# Edits to a nanobody designed against a hydrolase

Target hydrolase: MSTPPITGEHGFLLLHGWQNRRPAAHWQSWLADRLTARGHAVTHPQLPEPDDPDLDTWLGELRTHLTASRPRTVVCHSLACLLWLHAAARGLVPAPVDRVLLVAPPSGSVLKGYAEVAAFAPPPVTPAHLAAAATYTRLVAADNDPYCPDGAAAVYAEPLGLPVDVLPGEAHLDLDAGYGSWPSLLDWCLDPSNSTPVTPR

Starting nanobody (VHH): QVQLQESGGGLVQAGGSLRLSCAASGYNLRLLNTAWYRQAPGKEREFVAAIGIFGYLEYADSVKGRFTISRDNAKNTVYLQMNSLKPEDTAVYYCAAWRLDSGPEDYYWGQGTQVTVSS

Predicted complex (target, then binder):
């Protein structure tokens, strides 16, 4: 018996990364539009000072959105992946969300090269921290992301025991890589079984 | 707010070399992706070379092995070293810079510098 698509009041929280001002052409904006058109509650907030972000401020914003909108699915791109890892490591998610998708996390070595984002470098996070924050956590990353040169599968998925979709040749999964729409990611969002593969745009 | 100023263009014979400079003000180029584009008369603007925030390099196939992009963070300047120039390299060369996850409509552009390669 197949599981029907998610419909109705399934809340989504979409979190952008460093320097991002939620451009209309970005796949997260496209996703928000597609999910809203299907009747879902979608929050895609502008996190403050995206060029020079403060970790504690962004954690406060995340907690506010988790409390106010109570999303069931959280989708993080780039720096927001590290925001989520910090929140999980600190126990700032009071009850687990259903699902988290971590898209293209940058590595700690790259982040430490820039004072503006060095504080977001990965915390000492464990699989137990992630399980307390979300029932299901999945990673999506390219094999050639310049912001994670050792590969996010090796840096994050293997040590944390995460299911992962590796997308060959797709770089940072951003506008420069052509990610304005992403049908398979929308399909994943609508599939409560978590079985839909996330594939290139 | 970010302003880009190209220099170093001119007339050069085929086989020669030129070095273009793109000086930035109003923001630190180490925090931006930067690229060179060019536009010949009657043609669309085309990508030449890019250097990303973290040093990722990309070149158009037509310039690989002849052109080198580099950045000097202390001078807040990006360079394009153009060697073995050909008449088909004749164009106005534009410097562009952009924040992560910006679309082309949000790029910062310089005014352009003319490169003319005579045979």
């Amino acid at each position: 018996m197949s599981t029907p698509p998610i419909t109705g009041e399934h809340g989504f929280l979409l979190l952008h990364g460093w320097q991002n001002r939620r451009p209309a052409a970005h796949w997260q904006s496209w996703l928000a539009d597609r999910l809203t058109a299907r009747g879902h509650a979608v929050t895609h907030p502008q996190l403050p000072e995206p060029d020079d972000p403060d970790l504690d401020t962004w954690l406060g914003e995340l907690r506010t959105h988790l409390t106010a909108s109570r999303p069931r699915t959280v989708v993080c791109h780039s720096l927001a992946c590290l925001l989520w890892l910090h929140a999980a490591a600190r126990g700032l998610v009071p009850a687990p969300v259903d699902r988290v998708l971590l898209v293209a996390p940058p590595s700690g070595s790259v982040l430490k090269g820039y004072a503006e984002v060095a504080a977001f470098a990965p915390p000492p996070v464990t699989p137990a921290h992630l399980a307390a924050a979300a029932t299901y956590t999945r990673l999506v990353a390219a094999d050639n992301d310049p912001y994670c040169p050792d590969g996010a599968a090796a840096v994050y998925a293997e040590p944390l025991g995460l299911p992962v979709d590796v997308l060959p040749g797709e770089a940072h999964l951003d506008l420069d890589a052509g990610y304005g729409s992403w049908p398979s990611l929308l399909d994943w969002c609508l599939d409560p079984s978590n079985s839909t593969p996330v594939t290139p745009r | 707010q970010v302003q880009l100023q190209e220099s170093g263009g001119g007339l050069v014979q085929a086989g020669g070399s030129l070095r273009l400079s793109c000086a930035a003000s109003g923001y630190n180029l180490r925090l931006l992706n930067t690229a060179w584009y060019r536009q010949a008369p009657g043609k669309e603007r085309e990508f030449v070379a890019a250097i990303g925030i973290f040093g990722y390099l990309e070149y158009a196939d037509s310039v690989k092995g002849r052109f080198t992009i580099s950045r000097d963070n202390a001078k807040n300047t990006v360079y394009l070293q153009m060697n073995s120039l050909k008449p088909e390299d004749t164009a106005v060369y534009y410097c562009a810079a952009w924040r992560l996850d910006s679309g082309p409509e949000d790029y910062y552009w310089g005014q352009g510098t003319q490169v003319t390669v005579s045979s």

Residues are numbered sequentially along each chain, not by an antibody scheme, and all edits were to the binder.

The site lay mostly on target loops. Trp18, Val110, Tyr114, Pro146 and Tyr147 offered a largely aromatic, hydrophobic surface, while Gln19, Asn20, Arg21 and His26 formed a polar stretch. The target also presented several acidic side chains: Asp51, Glu116, Asp174 and, on a helix, Asp176. The starting nanobody used all three of its binding loops, CDR1, CDR2 and CDR3.

Nothing was measured in the laboratory; all structures and outcomes here are computed predictions. Each variant was made from, and compared with, the best design up to that point, called the parent sequence.

Variant 1 was I53V/L100M. Binder Ile53 in CDR2 lay against target Tyr114 and made a backbone hydrogen bond to it. Binder Leu100 in CDR3 nestled among target Trp18, Gln19 and Tyr147, with a backbone hydrogen bond to Gln19. Carrying I53V/L100M, the nanobody was predicted to be a weaker binder than the parent sequence, and the edits were dropped. Both new residues kept the same partners, so the contacts did not explain the loss. A shorter valine or a more flexible methionine may have filled its space less well.

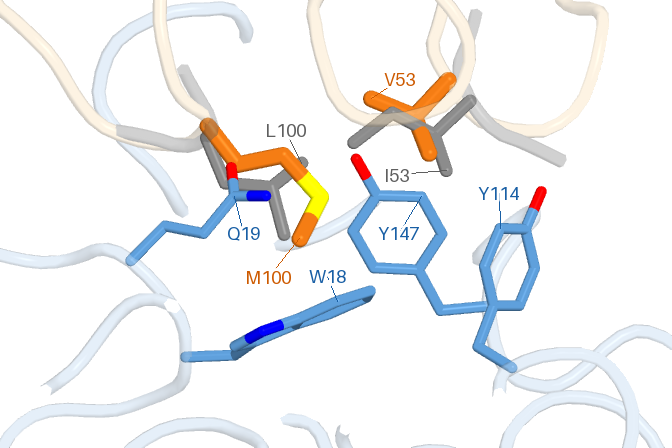
I53V and L100M with target Trp18, Gln19, Tyr114 and Tyr147, showing old side chains in gray, new ones in orange and target residues in blue. The close-ups each come from a single predicted structure, whose polar contacts are dashed; some don't hold up in repeat predictions, and the text doesn't count them.

Variant 2 was R99G/S102I, both in CDR3. Binder Arg99 rested on target Gln19 and formed a salt bridge with Asp51, although it sat near the like charge of Arg21. Binder Ser102 only grazed target Leu175 and Asp176. In the model, R99G/S102I rendered the binder far less sticky toward the target, and the parent sequence stood. No reliable bound arrangement emerged, so new contacts could not be read. Glycine cannot make the salt bridge and tends to loosen a loop, but the bulkier isoleucine could also have been responsible.

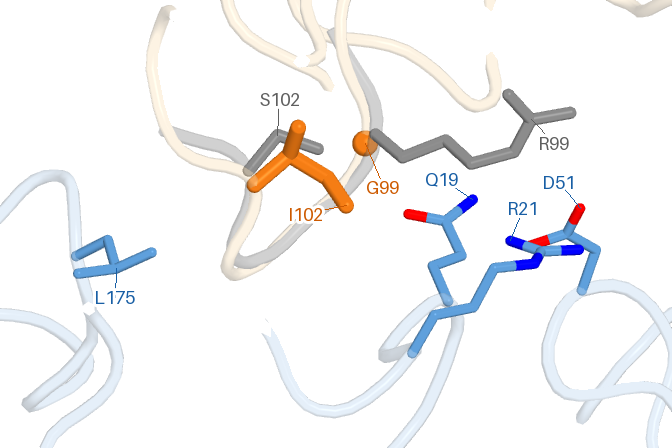
R99G and S102I with target Gln19, Arg21, Asp51 and Leu175.

Variant 3 was I53M/D101N. Binder Ile53 leaned on target Tyr114. Binder Asp101 in CDR3 hydrogen-bonded to target Asn20, His26 and the backbone of Leu175, close to the negative charge of Asp174. Once I53M/D101N was made, the binder was expected to grip the target far more loosely than the parent sequence, and neither edit was kept. The nanobody could not be placed with confidence. Asparagine removes the charge repulsion but swaps an acceptor oxygen for a donor group, which may have broken the hydrogen-bond network. The methionine's share was unknown.

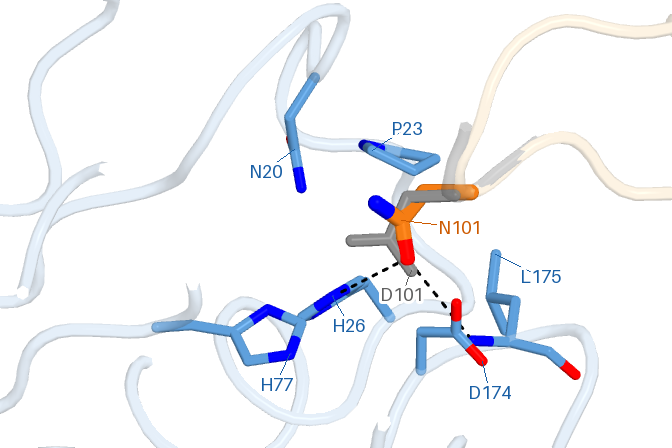
D101N with target Asn20, His26, Asp174 and Leu175.

Variant 4 was Y27W/S102K. Both old binder residues were peripheral: Tyr27 in CDR1 brushed target Asp51, and Ser102 brushed target Leu175 and Asp176. The prediction made Y27W/S102K a loser for binding by a wide margin, and it was discarded. The docking was too uncertain to interpret, and the faint original contacts did not account for so large an effect. One or both positions may have lacked room for a larger side chain.

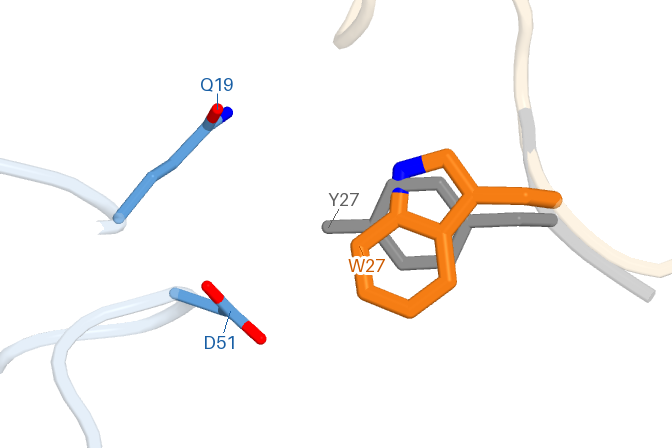
Y27W with target Gln19 and Asp51.

Variant 5 was L31V/G103A. Binder Leu31 in CDR1 sat against target Trp18, Tyr114 and Glu116 and made a backbone hydrogen bond to Gln19. Binder Gly103 in CDR3 just reached target Leu175. With L31V/G103A, the nanobody ended up binding better in the model, and this became the parent sequence. Val31 kept the hydrogen bond and both aromatic partners but no longer pressed on target Glu116, while Ala103 lightly touched target Ala25 and Leu175. Valine may have fitted the rings without crowding an acidic group, or alanine may have steadied CDR3.

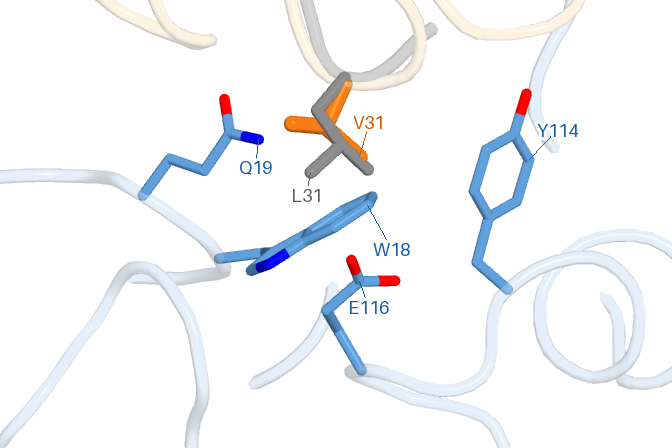
L31V with target Trp18, Gln19, Tyr114 and Glu116.

Variant 6 was R30W/S102V. Binder Arg30 in CDR1 formed a salt bridge with target Glu116, and binder Ser102 skimmed target Leu175. The binder bearing R30W/S102V was predicted to underperform the parent sequence badly and was set aside. It had no dependable binding geometry. Tryptophan cannot replace the charge pair, which offered one explanation. However, isoleucine, lysine and now valine at binder position 102 had each accompanied a large loss, suggesting that the serine mattered to the loop despite its slight contact.

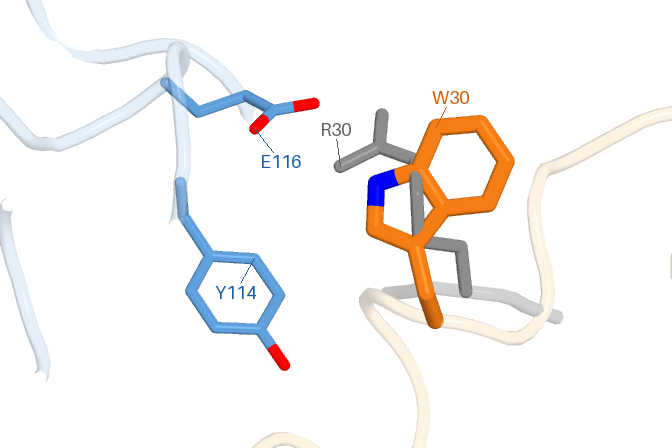
R30W with target Tyr114 and Glu116.

Variant 7 was G52R/L57T, both in CDR2. Neither Gly52 nor Leu57 of the binder had any lasting contact with the target. Carrying G52R/L57T, the nanobody was computed to be a stronger binder than the parent sequence, and both edits were carried forward. Arg52 reached target Asp176, lying against it and forming a salt bridge, whereas Thr57 stayed out of the interface. A long, positive side chain meeting an acidic one was a plausible source of the gain, although neither edit was tested alone.

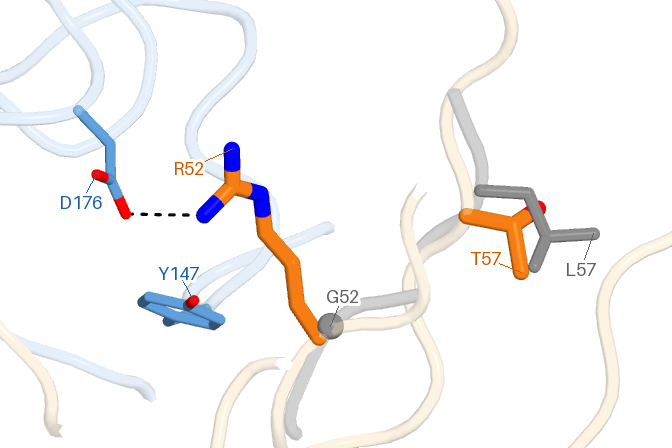
G52R and L57T with target Tyr147 and Asp176.

Variant 8 was R30S/F54D. Binder Arg30 now rested on target Tyr114 as well as pairing with Glu116. Binder Phe54 in CDR2 lay among target Trp18, Val110, Tyr114 and Tyr147, with a backbone hydrogen bond to Tyr114. As modelled, R30S/F54D left the binder less sticky, and it was not adopted. Ser30 only grazed target Tyr114, and Asp54 scarcely reached target Tyr114 and Pro146. Binder Arg52 lost its packing against target Asp176, binder Trp98 its hydrogen bond to that residue, and binder Tyr56 its contact with target Pro146. New hydrogen bonds from binder Tyr27 to target Gln19 and Asp51 apparently could not offset a lost salt bridge and a charge placed beside a hydrophobic surface.

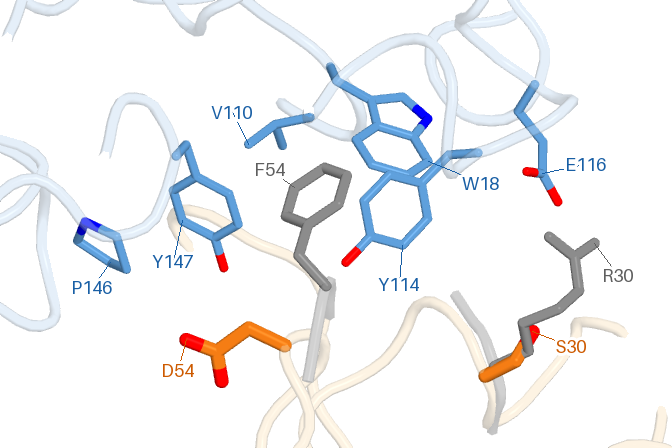
R30S and F54D with target Trp18, Val110, Tyr114, Glu116, Pro146 and Tyr147.

Variant 9 was R30Y/R99L. Binder Arg30 paired with target Glu116 and touched Tyr114, while binder Arg99 paired with target Asp51 and touched Gln19 and Arg21. Once R30Y/R99L was made, the predicted grip was looser than that of the parent sequence, which was retained. Tyr30 kept only target Tyr114, and Leu99 only target Gln19. Binder Tyr27 gained a hydrogen bond to target Asp51, and binder Ile53 met target Tyr147. The salt bridges were probably worth more than these additions and the relief of repulsion from target Arg21.

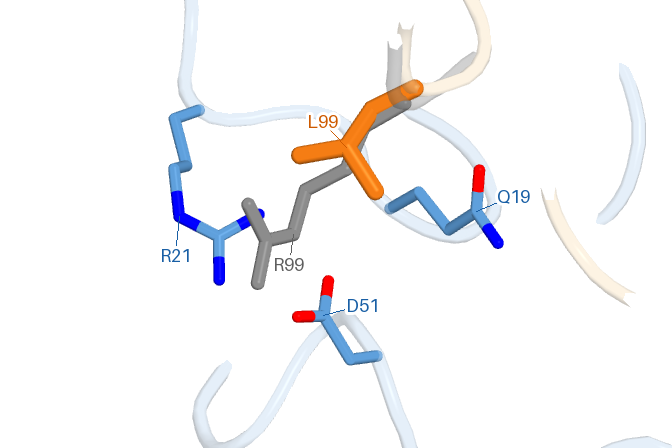
R99L with target Gln19, Arg21 and Asp51.

Variant 10 was Y56W/R99W. Binder Tyr56 in CDR2 lay on target Pro146, and binder Arg99 contacted target Gln19, Arg21 and Asp51. The calculation marked Y56W/R99W as a loser for binding, so the parent sequence was unchanged. Trp56 still covered target Pro146. Trp99 lay against target Gln19 and Asp51 but made no salt bridge. Together with the glycine and leucine variants, this suggested that binder position 99 needed positive charge more than bulk, though each had a second edit.

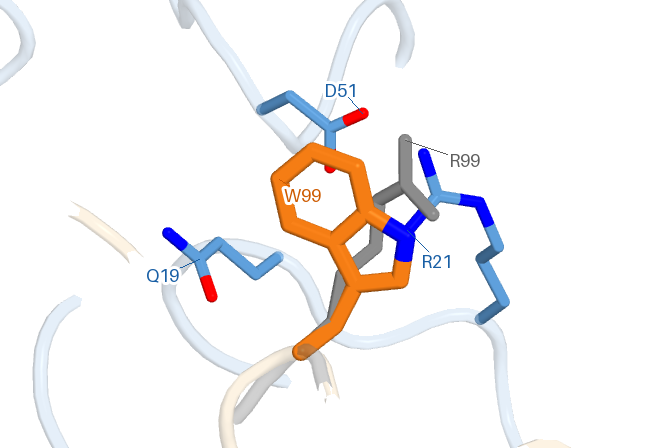
R99W with target Gln19, Arg21 and Asp51.

Variant 11 was N28T/F54I. Binder Asn28 in CDR1 had no consistent target partner. Binder Phe54 contacted target Trp18, Val110, Tyr114 and Tyr147. With N28T/F54I, predicted binding ended up better, and the variant became the parent sequence. Thr28 also stayed off the target. Ile54 sat against target Tyr114, Pro146 and Tyr147, giving up Trp18, Val110 and the backbone hydrogen bond, and binder Tyr56 came away from target Pro146. These contacts offered no obvious reason for a gain. A compact, branched side chain may have fitted the surface better, or threonine may have helped shape CDR1.

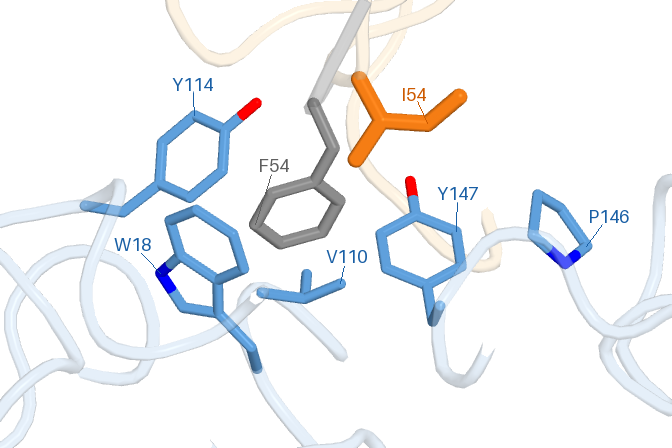
F54I with target Trp18, Val110, Tyr114, Pro146 and Tyr147.

Variant 12 was D101E/S102D. Binder Asp101 hydrogen-bonded to target Asn20, His26 and the backbone of Leu175, a residue that binder Ser102 only brushed. The binder bearing D101E/S102D underperformed the parent sequence in the prediction and was dropped. Glu101 kept the bonds to target His26 and Leu175 but lost the one to Asn20 and now pressed against Asp174. Asp102 remained marginal, and binder Val31 lost contact with target Tyr114. The longer acid probably fitted the polar stretch less well, and extra negative charge may have been unwelcome near the target's aspartates.

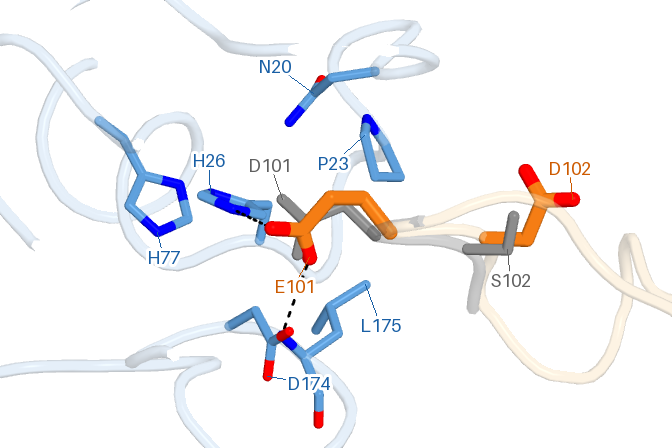
D101E and S102D with target Asn20, His26, Asp174 and Leu175.

Variant 13 was I54W/L100P. Binder Ile54 touched target Tyr114, Pro146 and Tyr147, while binder Leu100 touched target Trp18, Gln19 and Tyr147. Carrying I54W/L100P, the nanobody was expected to be a weaker binder than the parent sequence, and it was not kept. Trp54 lost target Tyr114. Pro100 only skimmed target Gln19, Tyr147 and Asp176, without leucine's backbone hydrogen bond to Gln19, and binder Asp101 no longer packed against target Asn20 and His26. Binder Tyr27 and Asn33 gained hydrogen bonds to target Gln19 and Asp176, respectively. Proline lacks an amide hydrogen and may have distorted CDR3, while tryptophan may have been too large.

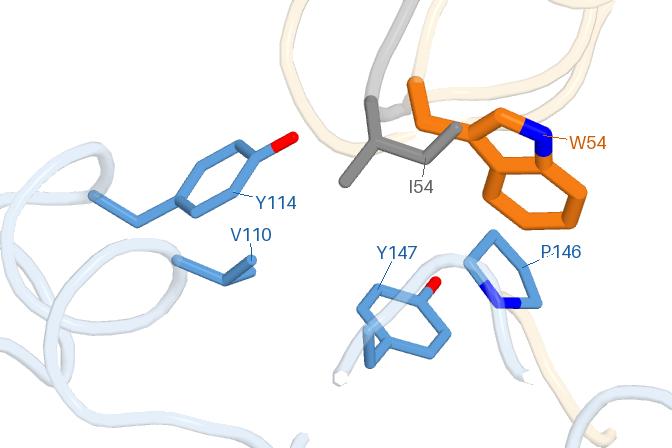
I54W with target Val110, Tyr114, Pro146 and Tyr147.

Variant 14 was R30K/R52L. Binder Arg30 and Arg52 formed salt bridges with target Glu116 and Asp176, respectively. R30K/R52L rendered the modelled binder less sticky toward the target, and the parent sequence stood. Lys30 lay on target Tyr114 and, although still positive, did not pair with Glu116. Leu52 made no sustained contact, while binder Asn33 gained a hydrogen bond to target Asp176. The lost charge pairs were the likely cause, and position 30 seemed to need arginine's reach or its broad guanidinium group.

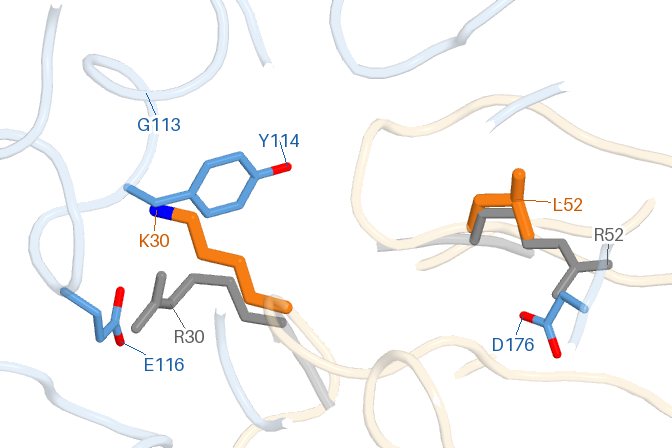
R30K and R52L with target Tyr114, Glu116 and Asp176.

Variant 15 was L100Y/D101I. Binder Leu100 lay among target Trp18, Gln19 and Tyr147, and binder Asp101 bonded to target Asn20, His26 and Leu175. Once L100Y/D101I was made, the binder was predicted to hold the target far more loosely than the parent sequence, and the edits were rejected. Tyr100 kept its backbone bond to target Gln19 but exchanged Trp18 and Tyr147 for His172. Ile101 touched target Asn20, Pro23 and His26 without hydrogen bonding. Binder Arg99 came off target Arg21, and binder Asn33 bonded to target Asp176. Losing aromatic packing and the polar network together probably explained the size of the drop.

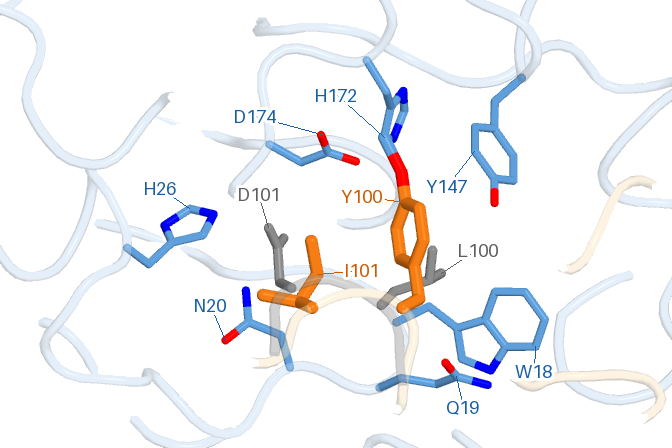
L100Y and D101I with target Trp18, Gln19, Asn20, His26, Tyr147 and His172.

The best design overall was variant 11, which carried N28T/L31V/G52R/F54I/L57T/G103A relative to the start. It was predicted to bind far better than the starting nanobody, and its interface was modelled with confidence.

Final sequence: QVQLQESGGGLVQAGGSLRLSCAASGYTLRVLNTAWYRQAPGKEREFVAAIRIIGYTEYADSVKGRFTISRDNAKNTVYLQMNSLKPEDTAVYYCAAWRLDSAPEDYYWGQGTQVTVSS

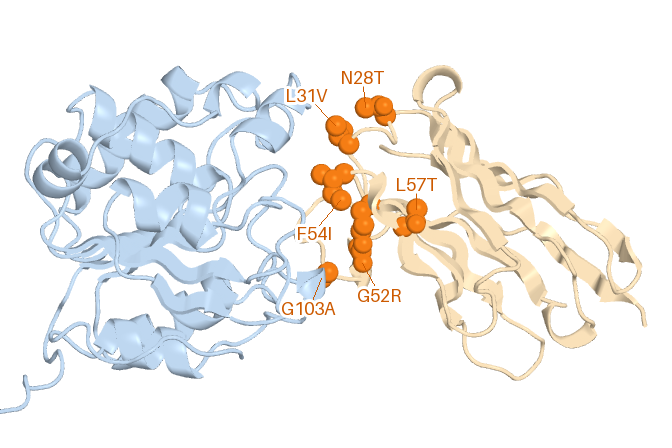
The whole final complex, with the target in pale blue, the binder in pale orange and the side chains that differ from the start as orange spheres.

For this target, the predictions favored arginines facing the acidic residues: binder Arg30 with target Glu116, binder Arg52 with target Asp176, and binder Arg99 with target Asp51. On the surface formed by target Trp18, Tyr114, Pro146 and Tyr147, they favored moderately sized aliphatic side chains, namely binder Val31, Ile53, Ile54 and Leu100, supported by backbone hydrogen bonds to target Gln19 and Tyr114. Aspartate was preferred at binder position 101, where it bonded to target Asn20, His26 and Leu175. Binder Trp98, never edited, added a hydrogen bond to target Asp176.

The predictions argued against replacing those arginines, even with lysine at 30, and against aspartate or tryptophan at binder position 54. They also disfavored methionine, proline or tyrosine at 100, even close relatives of aspartate at 101, and side chains larger than serine at 102. Because every variant combined two edits, these preferences for single positions remain inferences.